# Mutating a nanobody against a DUF1540 protein

The target is a DUF1540 domain-containing protein from Eubacterium.

Target sequence: MTNLECNVKNCYYNKSSKCCRDGINVEGQDATVIDATYCGDFKEKTEGTTAQACHCNAGPEDTLDVSCEAKNCVFNDNSKCHADKITISGNGAKHESQTECGSFECGCK

Starting nanobody, numbered sequentially rather than by an antibody scheme: QLQLVESGGGLVQAGGSMRLSCAASRNDYEYLYGWHRQAPGKQRELVAKIQGDYTDYADSVKGRFTISRDNTKNTVYLQMNSLKVEDTAVYYCAAIDYRRSISYWGQGTQVTVSS

Here is the predicted structure of the unmutated complex.
Amino acid sequence: MTNLECNVKNCYYNKSSKCCRDGINVEGQDATVIDATYCGDFKEKTEGTTAQACHCNAGPEDTLDVSCEAKNCVFNDNSKCHADKITISGNGAKHESQTECGSFECGCK
Amino acid sequence: QLQLVESGGGLVQAGGSMRLSCAASRNDYEYLYGWHRQAPGKQRELVAKIQGDYTDYADSVKGRFTISRDNTKNTVYLQMNSLKVEDTAVYYCAAIDYRRSISYWGQGTQVTVSS
Repeated sequence: MTNLECNVKNCYYNKSSKCCRDGINVEGQDATVIDATYCGDFKEKTEGTTAQACHCNAGPEDTLDVSCEAKNCVFNDNSKCHADKITISGNGAKHESQTECGSFECGCK
Repeated sequence: QLQLVESGGGLVQAGGSMRLSCAASRNDYEYLYGWHRQAPGKQRELVAKIQGDYTDYADSVKGRFTISRDNTKNTVYLQMNSLKVEDTAVYYCAAIDYRRSISYWGQGTQVTVSS
């Protein structure tokens, strides 16, 4: 379980910088830089729609399950994020590729 | 294979302005283009990115730097204003095909900001 701050305010699942999903998948299998990662669960918020499957109001913790395909990240262990906290960036994104895991750190060295 | 060539770097006084160019060998609107920089003894950091009409910036350069793209010339620009000594770095252009997780890089261009 990882604490998530999501700065993508226009994502369907974003509520007060929290994600209303039970988990997310960070993409970017061969990423060596932060902008080659992205949130694979991004959904652009459109007028007249809101997140109805949101669990953001249910508990005191801002943690969720983070699966991660960015195998070069130092926090990736067995396709799962083991960072205590991560940030998803890309406010104003219209496509998932415009989001990024702001906490990505390449173990390429 | 996509080729990227940076140009426009050089020496500039603090408070000055400079524009970097990144010429791409083909027009690929779907790629995410970014400027990264690496100062001596530091890790490479993302400075600005553009995909289509979407742009985003590192906090350290917001309000001073502008990324733009001229699709007719297949060129991405970084306009740098109000330059500071800490902006001194080698600047790299990158293009990311996010669907294949492939990144393409230019050779880098040196920007030196003197006080």

All structures and effects on binding described here are computed predictions, not laboratory measurements.

Variant 1. The starting nanobody, as the current lead, receives G34A in CDR1 and Y54F in CDR2. G34 has no steady partner, while Y54 lies against target G90, G92, A93 and Q98. Should both mutations be made, recognition of the target is predicted to continue about unaltered, so neither is kept. F54 retains the same neighbors, suggesting that the tyrosine hydroxyl contributes little. A34 grazes target D35, and binder L32 loses its contact with that residue.

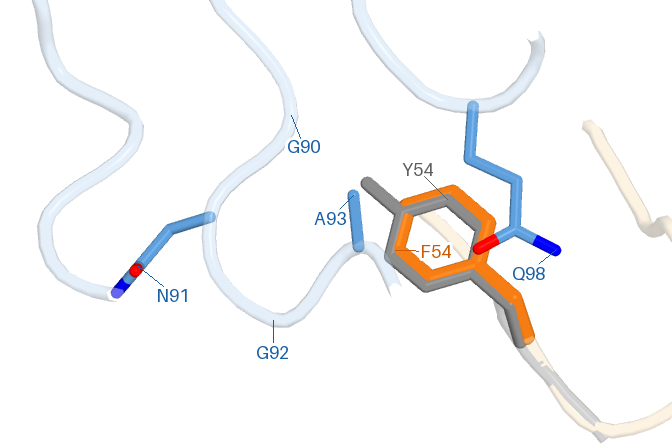
Y54F beside target G90, G92, A93 and Q98, with the old side chain gray, the new one orange and target residues blue. Dashes in these pictures mark polar contacts in a single prediction; the text goes by what most predictions agree on, which may be fewer bonds.

Variant 2. L32F in CDR1 is paired with K49R in CDR2. L32 rests on target D35, while K49 forms a salt bridge with target E100 and a hydrogen bond to the backbone of target Q98. With these mutations in place, predicted binding falls sharply. The nanobody cannot be placed reliably. Arginine preserves the positive charge, so the trouble may be the size or shape of either new side chain.

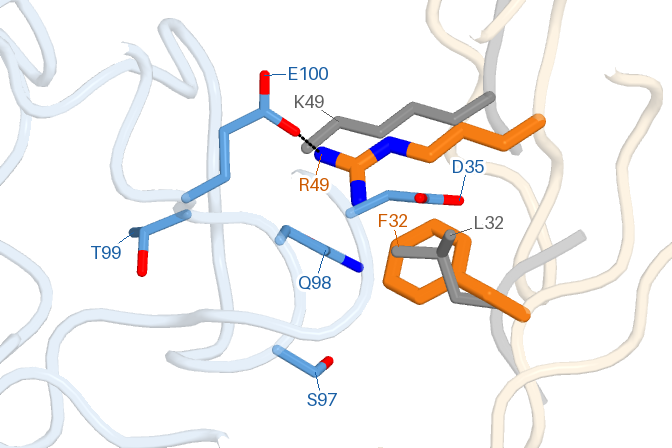
K49R and L32F with target D35, Q98 and E100.

Variant 3. Q51F and Y54W both alter CDR2. Q51 hydrogen-bonds to S97 and Q98 in a target helix, and Y54 touches the same Q98 and the neighboring glycine-rich loop. Following these mutations, the target is expected to be bound far worse than by the current lead. No dependable complex emerges. Phenylalanine cannot reproduce glutamine's hydrogen bonds, a plausible cost, although this pair does not separate the two changes.

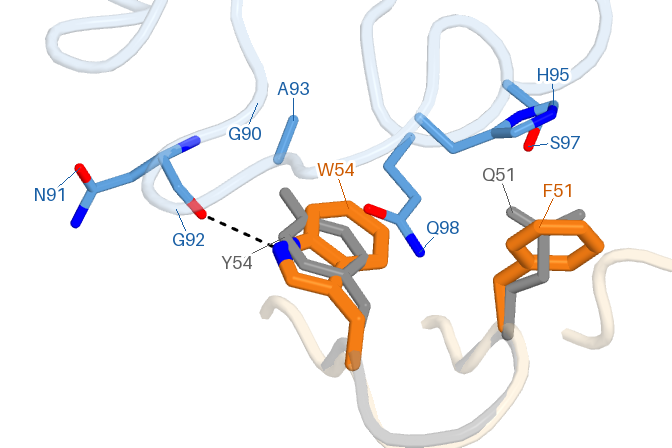
Y54W and Q51F with target G90 to A93, S97 and Q98.

Variant 4. Y54W now comes with Q51I, again replacing the ring on the target's G90 to A93 loop and the amide bonded to target S97 and Q98. Should this pair be introduced, modelled recognition deteriorates severely. The new contacts are uncertain. Isoleucine is smaller than phenylalanine but likewise nonpolar, so lost hydrogen bonds could explain both results, as could the shared tryptophan on the evidence so far.

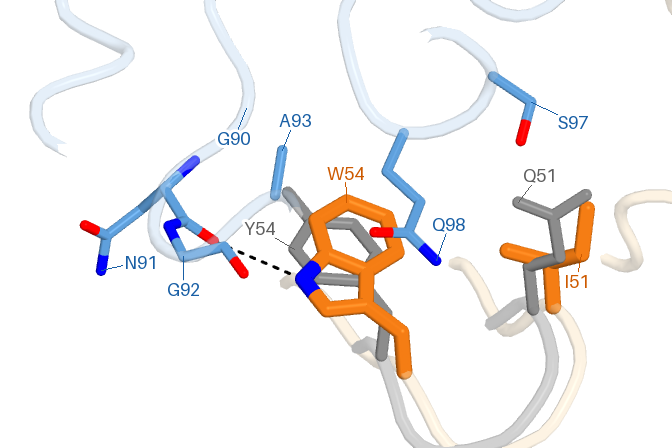
Y54W and Q51I near target G90 to A93, S97 and Q98.

Variant 5. Y54F is combined with Y98R in CDR3. Y54 covers the target's glycine-rich loop, and binder Y98 leans on target Y38 and S97. With both in place, computed binding drops steeply, and no trustworthy arrangement is found. Because Y54F is tolerated in variant 1, suspicion falls on Y98R, which trades a flat ring for a long, flexible, charged side chain.

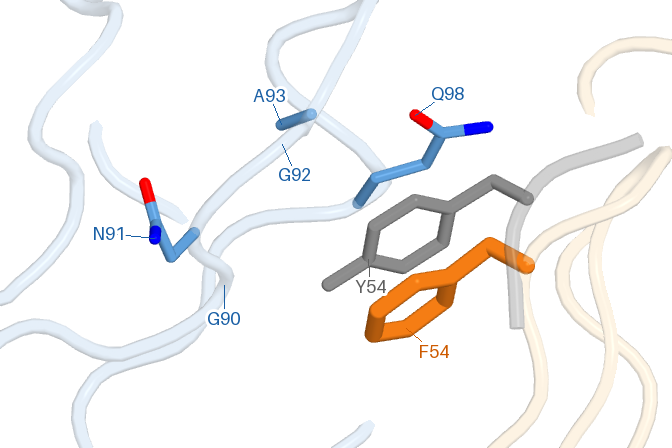
Y54F with target G90 to A93 and Q98.

Variant 6. S101D and S103F replace two CDR3 serines. S101 sits against target D30, and S103 only brushes target T32. Following these changes, the target is predicted to be held much more weakly than by the current lead. The model settles on no clear binding mode. An aspartate beside target D30 could be repelled, and phenylalanine may be too large for its site, but neither effect is isolated.

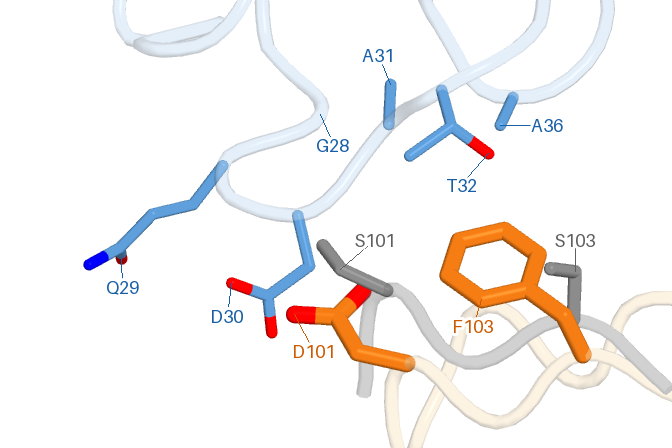
S101D and S103F with target G28 to T32 and A36.

Variant 7. K49L and Q51H change the lysine paired with target E100 and the glutamine bonded to target S97 and Q98. Should both be made, recognition is expected to deteriorate greatly. The interface is left unresolved. Leucine cannot form a salt bridge, and histidine, though polar, may not put its hydrogen-bonding atoms where glutamine does.

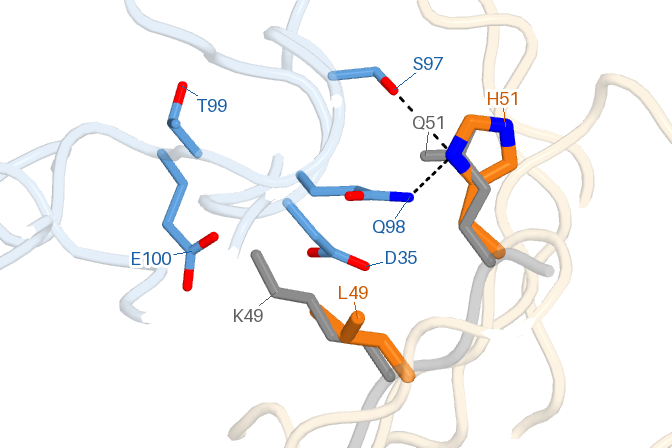
Q51H and K49L with target D35, S97, Q98 and E100.

Variant 8. Y98I and S101L alter the CDR3 ring that meets target Y38 and S97 and the serine next to target D30. With these in place, predicted binding falls a long way, and the nanobody's position becomes doubtful. Isoleucine lacks a flat aromatic face, while leucine brings hydrophobic bulk to a polar loop. Either could be responsible.

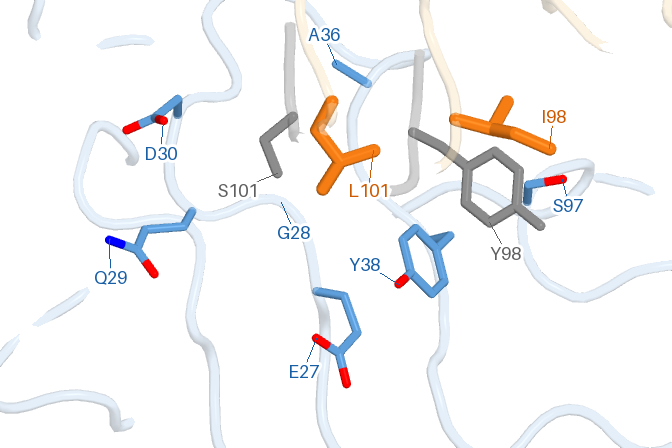
S101L and Y98I with target Q29, D30, Y38 and S97.

Variant 9. I96V and S101I also lie in CDR3, where I96 presses on D35 and A36 in a target helix and S101 adjoins target D30. Following the pair, modelled binding is far poorer than the current lead's. There are no reliable contacts to inspect. Valine may leave a gap over the helix, or branched isoleucine may crowd the loop around target D30.

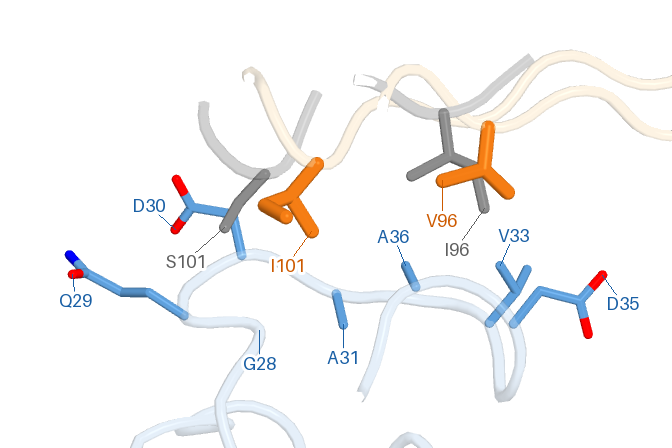
S101I and I96V with target D30, V33, D35 and A36.

Variant 10. L32R replaces the leucine on target D35, and Q51S shortens the side chain reaching target S97 and Q98. Should these mutations be made, computed recognition worsens drastically, with no convincing placement on the target. Arginine might seem a good partner for aspartate, but any attraction appears insufficient. Serine is probably too short to preserve glutamine's bonds.

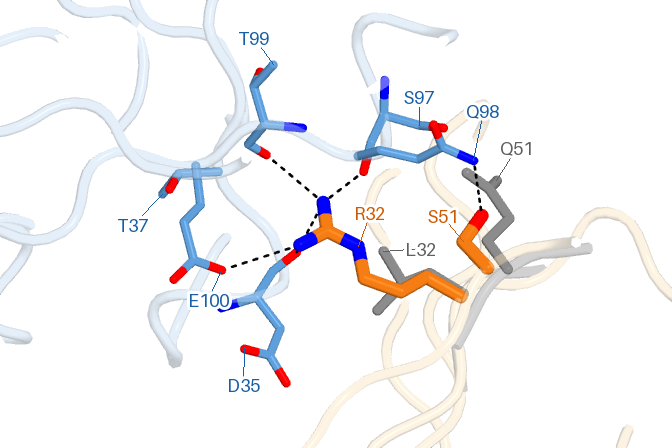
L32R and Q51S with target D35, S97 and Q98.

Variant 11. Y54W and Y98H exchange the tyrosine on the target's glycine-rich loop and the tyrosine against target Y38 and S97. With both in place, predicted binding rises greatly, and this variant becomes the current lead. W54 hydrogen-bonds to the backbone of target N91 and G92 while staying against target Q98. H98 bonds to the backbone of target D35 and nestles against target A36, Y38 and S97. Elsewhere, binder S101 trades its packing on target D30 for a backbone hydrogen bond, and binder K49 loses its bond to target Q98. Both new rings carry nitrogen, which probably lets them combine packing with bonds to exposed backbone, though neither can claim the gain alone. Tryptophan's presence here also points to the Q51 mutations as the likelier problem in variants 3 and 4.

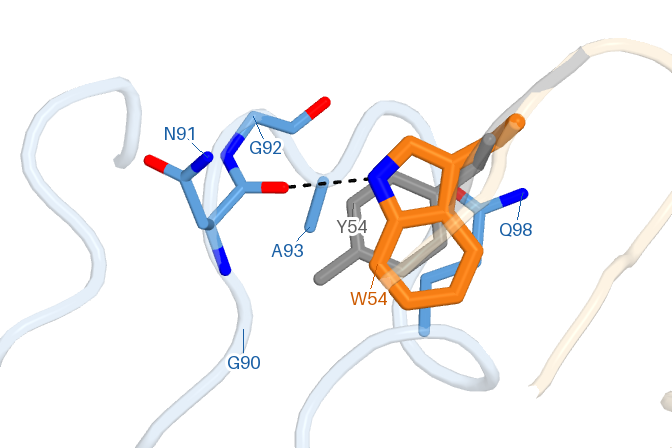
Y54W with target G90, N91, G92, A93 and Q98.

Variant 12. The current lead, now carrying W54 and H98, receives D56E in CDR2 and I96F. D56 just reaches target N91, and I96 rests on target D35 and A36. Following these mutations, the target is expected to be bound far less well. E56 remains marginal. F96 extends to target V33, but framework residues H36 and L46 lose their packing on target V33 and I34, respectively. The larger ring seems to gain its contact by displacing its neighbors.

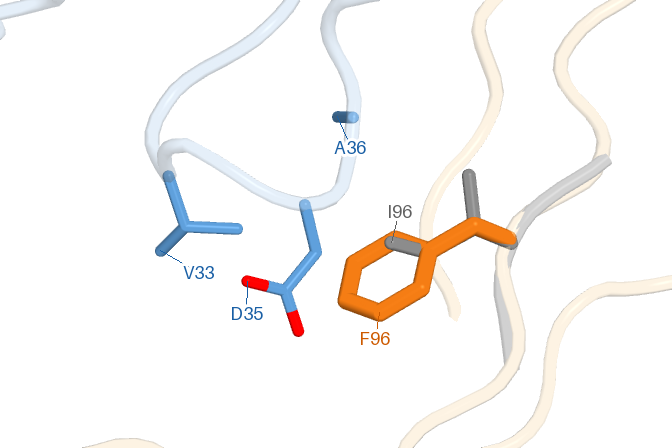
I96F with target V33, D35 and A36.

Variant 13. H98Y restores the original tyrosine, alongside S101N. In the current lead, H98 bonds to the target backbone at D35, and S101 does so at Q29 and D30. Should both be changed, predicted recognition deteriorates sharply. Y98 keeps only the contact with target S97. N101 touches target G28 and D30 and still bonds to Q29, but no longer to D30. Lost backbone bonds at either position may explain the decline.

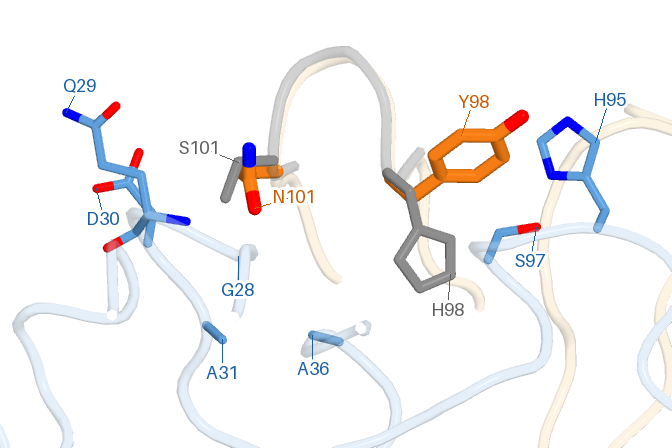
H98Y and S101N with target G28 to A31, A36 and S97.

Variant 14. D56L and S101F replace the aspartate skimming target N91 and the serine bonded to target Q29 and D30. With the pair in place, modelled binding falls heavily, and the complex is too uncertain to interpret. Phenylalanine has no hydroxyl and needs much more room. Together with the earlier changes at position 101, this suggests a site suited to serine, though each comes with a second mutation.

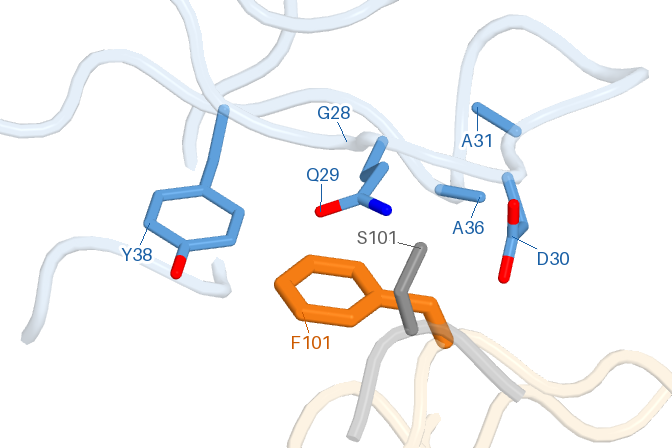
S101F with target G28 to A31, A36 and Y38.

Variant 15. H98F is paired with R100L in CDR3. H98 bonds to target D35 and touches target A36, Y38 and S97, whereas R100 has no stable contact. Following these mutations, the target is predicted to be bound worse than by the current lead. F98 preserves the packing but lacks the hydrogen bond, and L100 stays unengaged. This supports a role for histidine's ring nitrogen, although removing arginine's charge could also matter.

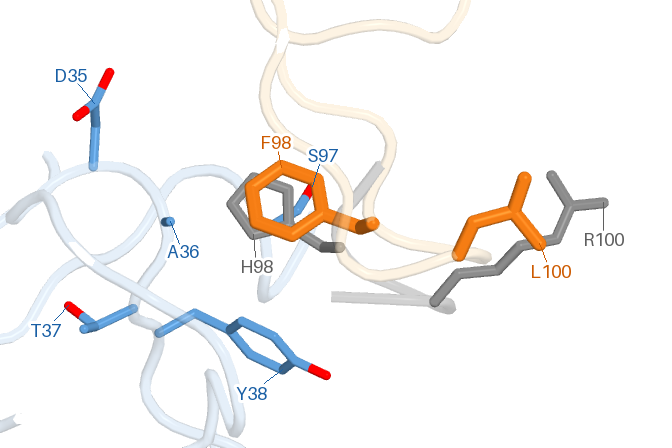
H98F and R100L with target D35, A36, Y38 and S97.

Variant 16. E30S and L32Q both lie in CDR1. E30 makes no lasting contact, and L32 lies against target D35. Should both be made, recognition is expected to remain much the same, so the current lead stands. S30 is also unengaged, while Q32 hydrogen-bonds to the backbone of target S97. The new bond may roughly compensate for the lost packing.

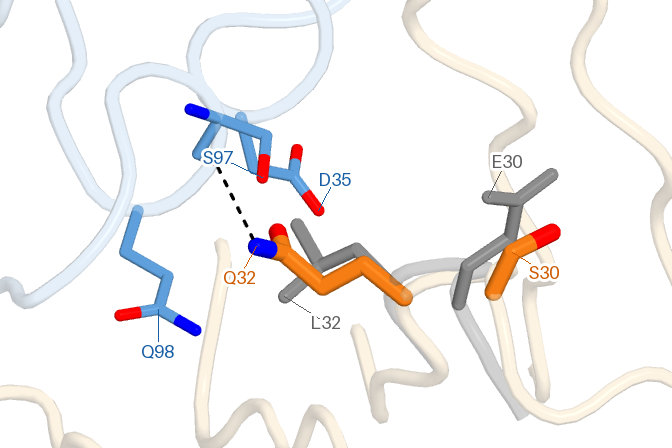
L32Q and E30S with target D35, S97 and Q98.

Variant 17. K49Q and D56T remove two CDR2 charges. K49 forms the salt bridge with target E100, and D56 lightly touches target N91. With these in place, computed binding drops far below the current lead's, and no well-defined complex is obtained. Neutral glutamine cannot maintain the ion pair, which seems a likelier cause than the change at the peripheral aspartate.

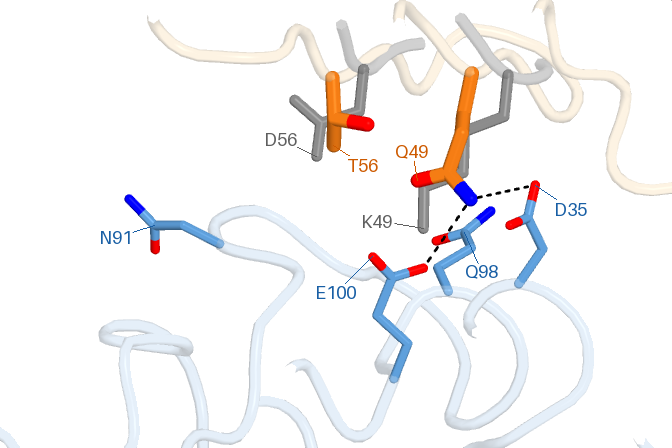
K49Q and D56T with target D35, N91, Q98 and E100.

Variant 18. E30N and Y31I change two CDR1 residues that have no steady hold on the target. Following them, modelled binding is weaker than the current lead's. Neither new residue engages the target, yet binder S101 loses its bond to the backbone of target D30. Local contacts do not explain this result, so the effect may be indirect.

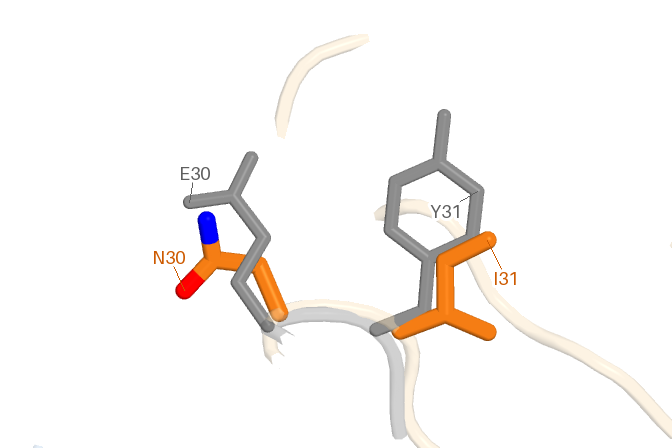
E30N and Y31I, with no target residue near enough to be drawn.

Variant 19. D56S in CDR2 is combined with S103E in CDR3. In the current lead, D56 grazes target N91 and S103 grazes target A36. Should both be made, recognition is predicted to improve, and this variant becomes the current lead. S56 has no steady contact. E103 hydrogen-bonds to the backbone and side chain of target T32 and lies against target T32 and A36. Glutamate's longer reach plausibly accounts for the gain, although a contribution from D56S cannot be excluded.

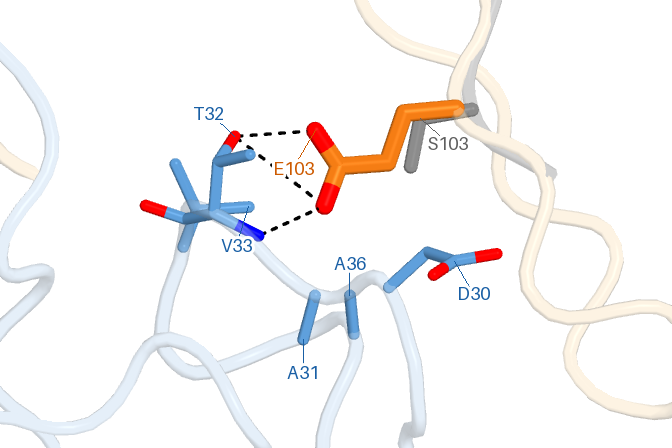
S103E with target D30 to V33 and A36.

The best design overall is variant 19, which carries Y54W, D56S, Y98H and S103E. It ranks far above the starting nanobody in predicted binding, and its interface is modelled with confidence.

Final sequence: QLQLVESGGGLVQAGGSMRLSCAASRNDYEYLYGWHRQAPGKQRELVAKIQGDWTSYADSVKGRFTISRDNTKNTVYLQMNSLKVEDTAVYYCAAIDHRRSIEYWGQGTQVTVSS

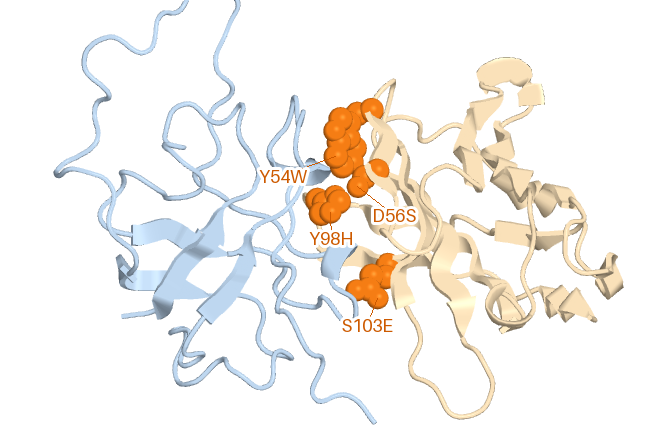
The final complex, with the target pale blue, the binder pale orange and side chains that differ from the start as orange spheres.

Against this target, the predictions favor side chains that fit closely while hydrogen-bonding to exposed backbone. On the binder, that means tryptophan at 54 for the target's glycine-rich loop, histidine at 98 for target D35, a small serine at 101 for target Q29 and D30, and a longer glutamate at 103 for target T32. They also favor keeping binder K49 opposite target E100 and binder Q51 against target S97 and Q98.

The target's V33 to A36 stretch is covered by binder L32 and I96 and by framework residues H36, L46 and W105, with H36 also bonding to target D35. Isoleucine appears to be the preferred size at 96, while glutamine is tolerated at 32. The framework residues are never varied, so their importance rests on modelled contacts alone.

The predictions disfavor variants that replace K49 or Q51, enlarge S101, resize I96 or give up the hydrogen-bonding ring at 98. Because every variant changes two residues, these preferences are inferences. Taken together, they favor well-placed polar groups over added hydrophobic bulk.